Recognizing an arginine-rich, aromatic surface on a Rhizobium metallophosphoesterase

The target is a metallophosphoesterase family protein from an unclassified Rhizobium, and the chain shown may be one domain of it. The site considered here poses a mixed chemical problem. Several arginines and a lysine give it positive charge, aromatic side chains offer flat nonpolar surfaces, and asparagines and a histidine ask for hydrogen bonds. A binder must satisfy all three kinds of group at once, with side chains that sit close together on the same helices.

The target chain is: MSVTIAIGDIHGCLNELASLLDIIDLAYDKGTVVFLGDYVDRGPDSAGVIERVMAGPRSRDWRWIALLGNHERMMLEALEGRDPKGFWLRNGGEETLQSYRGEVSQTHRLWLEQRPLLHVDSFRVFAHAGLDRSKSLEDQDENTLIWRRPQPEDDHGDFFGRHLCHGHTPRDENPVTRGGRSNIDSGCVFGDRLTAAVFDDRAPGGPVRFIDVSSRYRWSG

The binder is a minibinder of 88 residues, whose fourth and fifth helices supply most of the interface. The starting design is: SKEELREVVESESFDQVLRLAPERLGEEAASRLREAAEAAAASEDTEPLIEVVEELEEIADRAGGDRELVRHVDIVLNDVTGIVFAAQ

Every structure and every verdict below is computed; none has been measured. Each mutant is built on the reference, the best design so far, and replaces it only if the calculation favors the mutant.

The first mutant combines E54D, R67S, N78Y and T81N. It is disfavored by a wide margin, and the reference stays. The model no longer places this binder dependably on the target, so there are no new contacts to interpret. In the reference, binder N78, on helix 5, hydrogen-bonds to target N70, H71, N91 and R149 and rests against W147. Its neighbor T81 touches F87 and N91 and hydrogen-bonds to N91, while R67 reaches F190 and the backbone of G191. E54, on helix 4, only grazes R90. One plausible difficulty is the bulk of tyrosine at a position surrounded by polar partners, but four substitutions arrive together and none can be singled out.

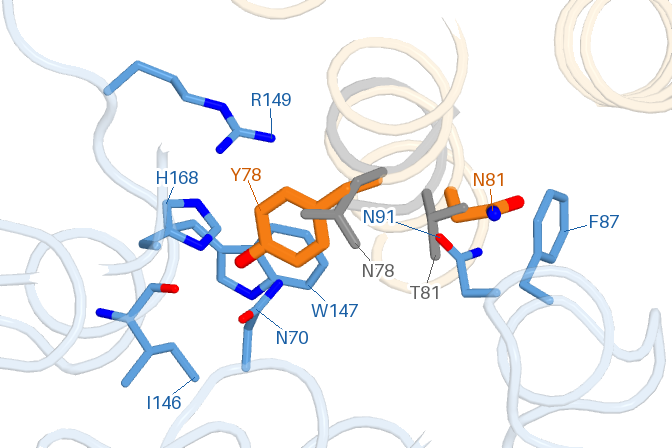
N78Y and T81N laid onto the pose of the earlier design, with the old side chains in gray, the new ones in orange and target residues including N70, N91, W147 and R149 in blue. Throughout, dashed lines are the polar contacts of just the one model drawn; the text goes by what most predictions agree on, which may be fewer bonds.

The next mutant carries F14Y, S31R, E54I and L77P. It too is a much poorer predicted binder, and the reference is kept. Again the model gives no dependable placement. F14 and S31, on helices 2 and 3, have no steady contact with the target in the reference; E54 lies near R90, and L77 lies near R90 and N91 on helix 5. The likeliest suspect is L77P, because proline fits poorly within a helix and this helix carries much of the interface. That remains an inference, since the substitutions are not tested separately.

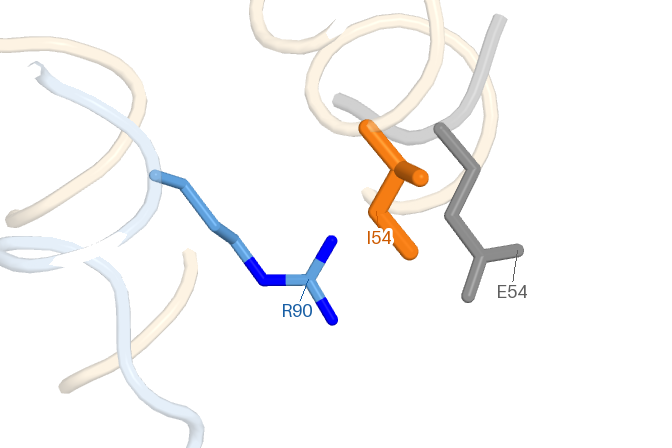
E54I laid onto the pose of the earlier design, near target R90.

E47K and V53Y come next, both on helix 4. The calculation disfavors the pair strongly, so the reference is unchanged. E47 forms a salt bridge with target K85; K47 makes no steady contact, as expected when one positive charge faces another. Y53 keeps the valine's contacts with F87 and R90 and adds a hydrogen bond to N91. Elsewhere, E54 gains a salt bridge with R90, but I50 loses F87 and N78 loses its hydrogen bond to R149. The new tyrosine contact does not rescue the mutant, though its own effect cannot be separated from that of the lysine.

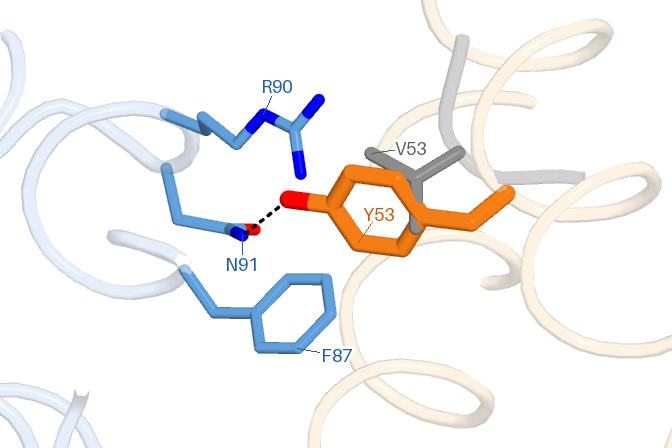
V53Y beside target residues F87, R90 and N91.

Another mutant brings together S31R, I50L, L77I and A86Q. This one is favored by the calculation, and all four substitutions pass into the new reference. R31 still makes no steady contact with the target. L50 rests against K85 and F87 just as isoleucine did, and I77 stays at the edge of R90 and N91. The clearest local change is at the end of helix 5, where A86 barely reached N143: Q86 now lies against N143 and W147, and its backbone hydrogen-bonds to N143. L49 also gains contact with F87, and E54 gains a salt bridge with R90. The longer side chain at 86 may help by covering more of the target, but the gain belongs to the group.

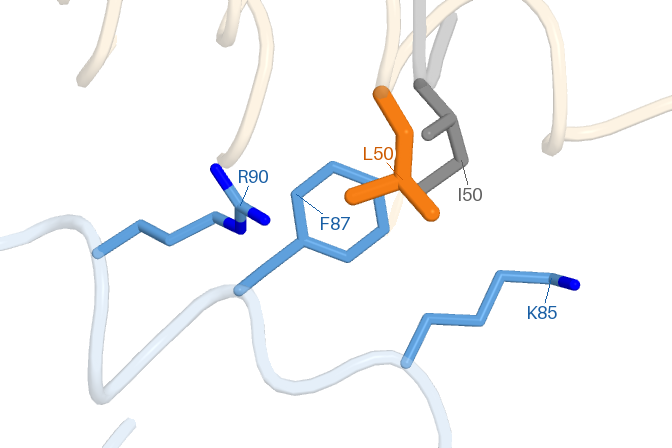
I50L beside target residues K85, F87 and R90.

With L50V and T81L, the outcome is a far poorer predicted binder, and the reference holds. V50 retains contact with K85 and F87. L81 touches more of the target than threonine did, meeting M74, F87, N91 and W147, but it gives up the hydrogen bond to N91. L49 loses F87 and V53 loses R90. A plausible cost is the loss of a polar group facing N91, which leucine cannot replace; the shorter side chain at 50 may contribute as well.

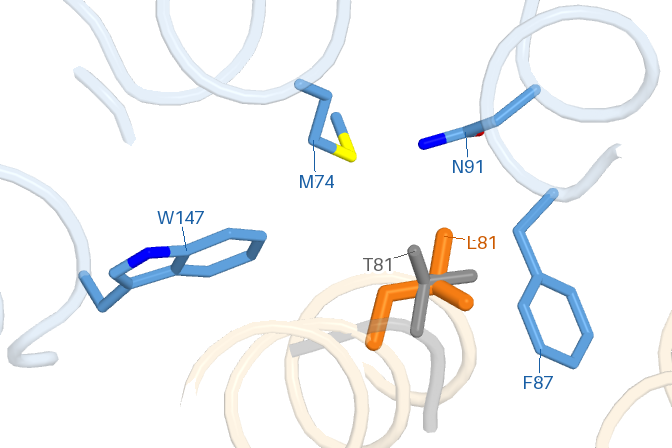
T81L among target residues M74, F87, N91 and W147.

E47Q and A60V, both on helix 4, make a mutant that the calculation cannot meaningfully separate from the reference, which therefore stays. Q47 still rests against K85 but has no charge with which to form the salt bridge. V60 adds only marginal contact near S220 and G221, and D74 loses a hydrogen bond to W219. Neutral glutamine seems tolerable opposite the lysine, unless A60V offsets a small loss.

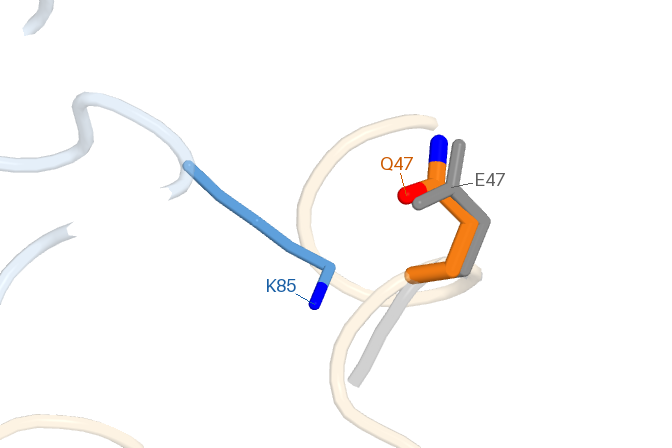
E47Q opposite target K85.

N78M and Q86V are then tried together on helix 5. The mutant falls far behind the reference, which is retained. M78 lies against M74, N91 and W147 but loses every hydrogen bond that N78 made to N70, H71, N91 and R149. V86 keeps N143 but loses W147 and the backbone hydrogen bond to N143. The probable fault at 78 is that a nonpolar side chain leaves polar partners unsatisfied, although Q86V may share the blame.

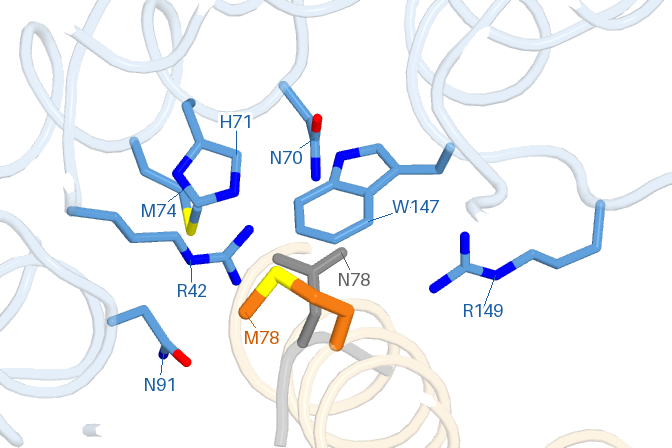
N78M among target residues including R42, N70, H71, N91 and R149.

D74F and N78D also pair two positions on helix 5. The calculation favors this mutant, and both substitutions enter the reference. D74 had a salt bridge with R42, a hydrogen bond to W219 and contact with F190. F74 surrenders the charge and instead lies against R42, F190 and W219. D78 forms salt bridges with R42 and R149 while keeping hydrogen bonds to N70, H71 and N91. The pair thus appears to exchange roles: an aromatic side chain meets the aromatic patch, and the negative charge for R42 now comes from 78. Neither substitution is tested alone here.

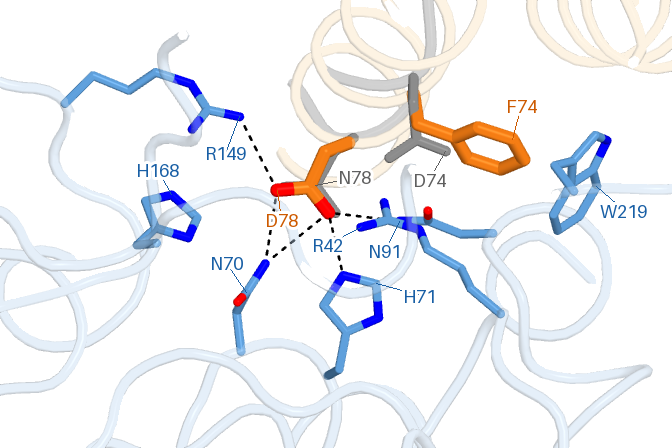
N78D and D74F among target residues including R42, N70, H71, R149 and W219.

F14Y returns in the next mutant, now with T46D. The result is a much poorer predicted binder, and nothing is carried forward. Y14 has no steady target contact, as was true of F14. T46, on helix 4, rests against K85, whereas D46 does not, even though its charge is opposite to that of the lysine. L50 loses F87, and D78 loses its hydrogen bond to N70 and its salt bridge with R149. Those losses accompany the result, but the contacts do not show why these two substitutions should cause them.

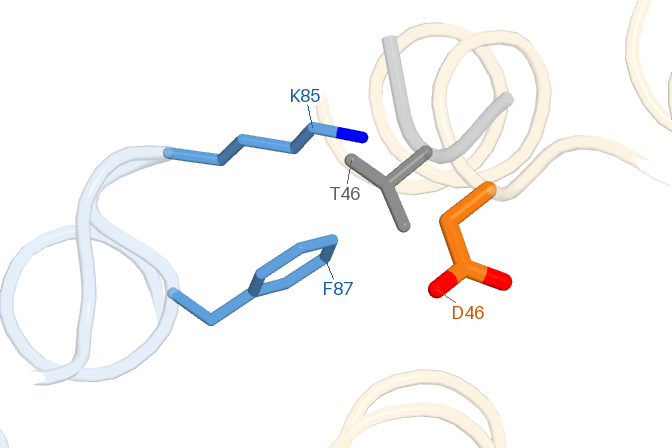
T46D near target residues K85 and F87.

D79R and F85L alter the later part of helix 5. The calculation disfavors the mutant heavily, leaving the reference in place. D79 forms a salt bridge with R149; R79 lies against that same arginine with a like charge. F85 touches M74, E77, D83 and F87, whereas L85 keeps only M74. Q86 also loses its backbone hydrogen bond to N143. Charge repulsion at 79 is a sensible explanation, with the smaller side chain at 85 as a possible second cost.

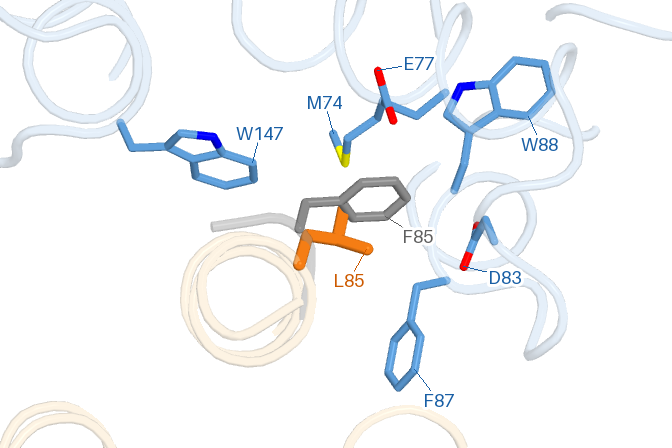
F85L among target residues including M74, E77, D83 and F87.

In D78N with F85L, asparagine returns to 78. This mutant is a poorer predicted binder, by a clear margin but not among the steepest falls, and the reference survives. N78 hydrogen-bonds to N70, H71, N91 and R149 and rests against W147, but the salt bridges with R42 and R149 are gone. L85 meets M74 and W147 while losing E77, D83 and F87. The loss of negative charge beside two arginines probably matters, yet F85L prevents a clean comparison of aspartate with asparagine.

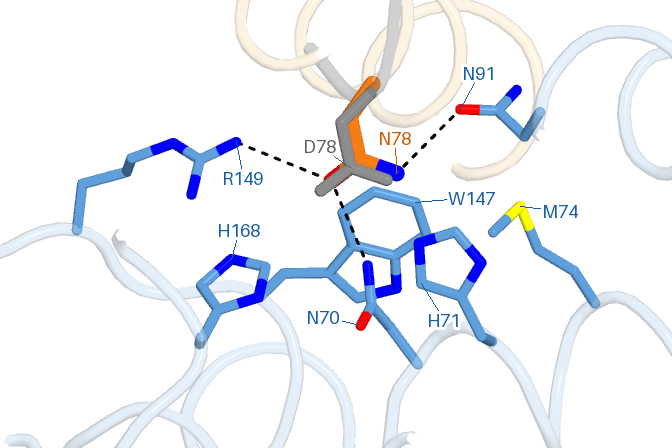
D78N among target residues including N70, H71, N91, W147 and R149.

E44G and E54I leave the prediction about level with the reference, so neither is adopted. E44 lies in a loop without steady target contact, and G44 is no different. I54 still rests against R90 but loses the salt bridge that E54 made. Binder E57 also pairs with R90 in the reference, which may be why a neutral side chain at 54 is tolerated.

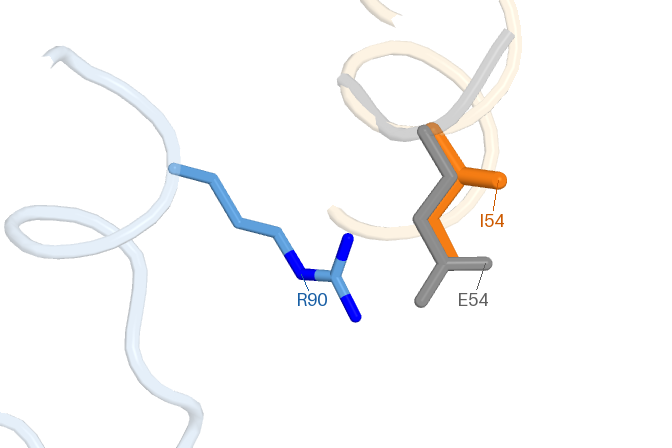
E54I beside target R90.

L49V, G64W, G82L and F85V form a broader mutant. It is strongly disfavored, and the reference remains. V49 keeps contact with F87. W64, in a loop, gains F190 and W219 and a hydrogen bond to the backbone of W219, while L82 gains W147. Against these additions, V85 retains only a marginal touch on W147 and loses M74, E77, D83 and F87. D78 loses its hydrogen bond to N70, and T81 loses F87. The loss of a large aromatic side chain at 85 is a reasonable partial explanation, but four substitutions are involved.

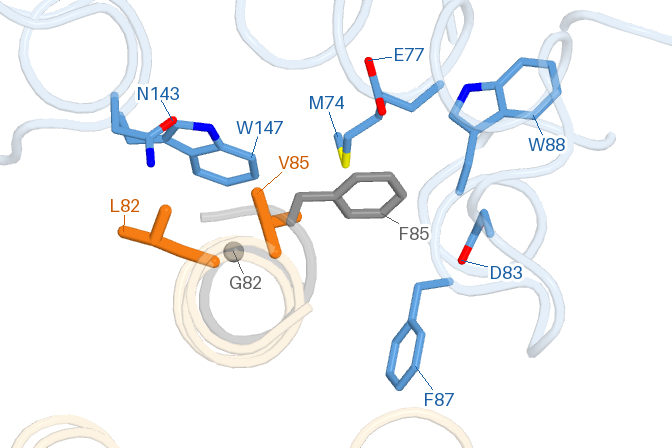
F85V and G82L among target residues including M74, F87, N143 and W147.

D61V, G65N, R71M and I77V make another four-way mutant. It ranks far below the reference, which is kept, and its placement on the target is too uncertain to compare contacts. In the reference, R71 forms a salt bridge with D172 and rests against P170 and F190. I77 touches N91, while D61 and G65 sit at the margin near W219. Methionine cannot supply the positive charge that D172 meets in R71, a likely but unisolated cost.

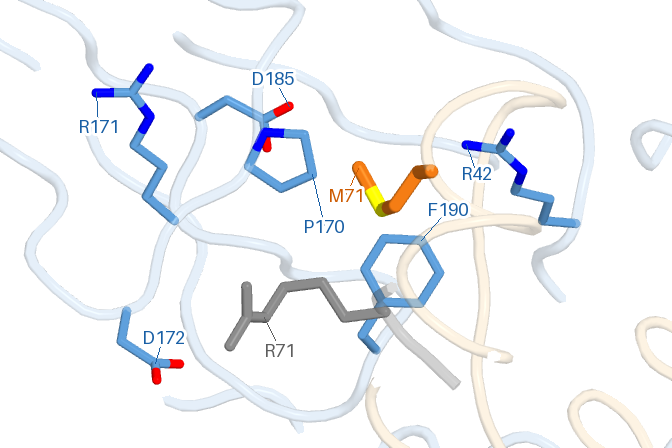
R71M laid onto the pose of the earlier design, near target residues including P170, D172 and F190.

D61G, R67T, I75F and F85L are combined next. The mutant is a far poorer predicted binder, and the reference is unchanged. T67 still meets F190 but loses contact with G191 and the hydrogen bond to its backbone. F75 gains R149 and T169 while keeping P170, and its backbone hydrogen-bonds to R149. L85 is again left with M74 alone, and D78 loses N70 and its salt bridge with R149. Losing R67's reach and F85's aromatic surface may outweigh what F75 gains, though the separate contributions are unknown.

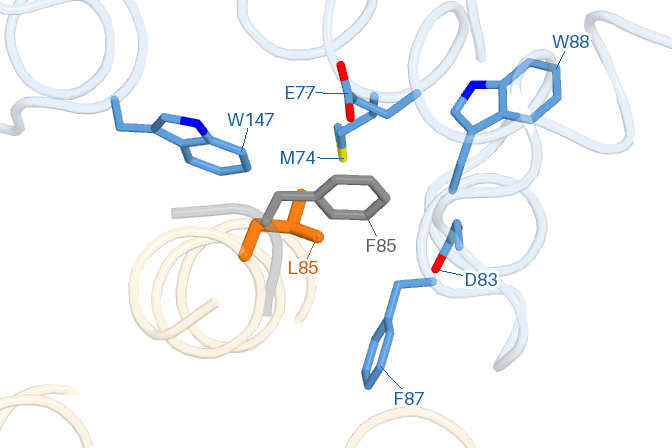
F85L among target residues including M74, E77, D83 and F87.

The best predicted design is therefore the mutant that introduced D74F and N78D, which also carries S31R, I50L, L77I and A86Q. The calculation favors it over the starting design. Its sequence is: SKEELREVVESESFDQVLRLAPERLGEEAARRLREAAEAAAASEDTEPLLEVVEELEEIADRAGGDRELVRHVFIVIDDVTGIVFQAQ

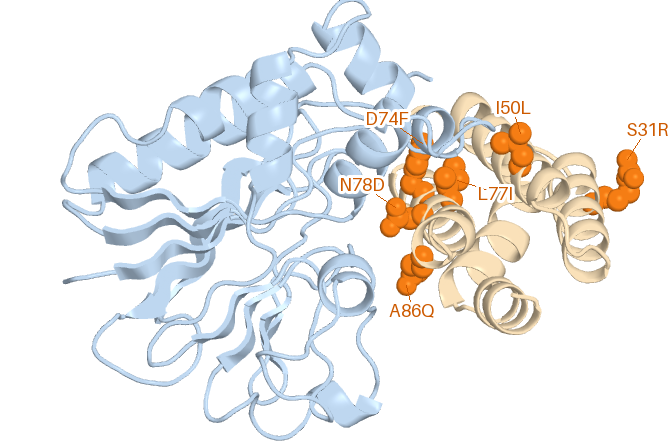
The whole complex, with the target in pale blue, the binder in pale orange and the side chains that differ from the start shown as orange spheres.

What the predictions favor is a binder that matches each part of this surface in kind. Position 78 needs a compact, polar side chain for N70, H71 and N91; aspartate also supplies charge for R42 and R149 and looks better than asparagine, though always in company with other changes. Tyrosine and methionine there both occur in strongly disfavored mutants. Position 79 is best kept acidic opposite R149, and 71 positive opposite D172. Position 74 suits phenylalanine against F190 and W219 when 78 carries the negative charge.

At 85, phenylalanine is the safest choice, since every mutant with leucine or valine there ranks lower, always with other substitutions present. Threonine at 81 and arginine at 67 are likewise worth keeping, on less certain evidence. On helix 4, nonpolar side chains at 49, 50 and 53 serve F87, with leucine the better-supported choice at 50. E57 serves R90. Positions 47 and 54 are more forgiving: glutamine and isoleucine, respectively, appear in mutants that hold level, but lysine at 47 invites repulsion from K85. Glutamine at 86 is a reasonable way to cover N143 and W147.

The things to avoid are positive charge facing K85 or R149, nonpolar side chains at 78, and proline within helix 5. Extra contacts alone are a poor guide: several mutants gain them and still rank far lower, often while losing polar or charged partners elsewhere.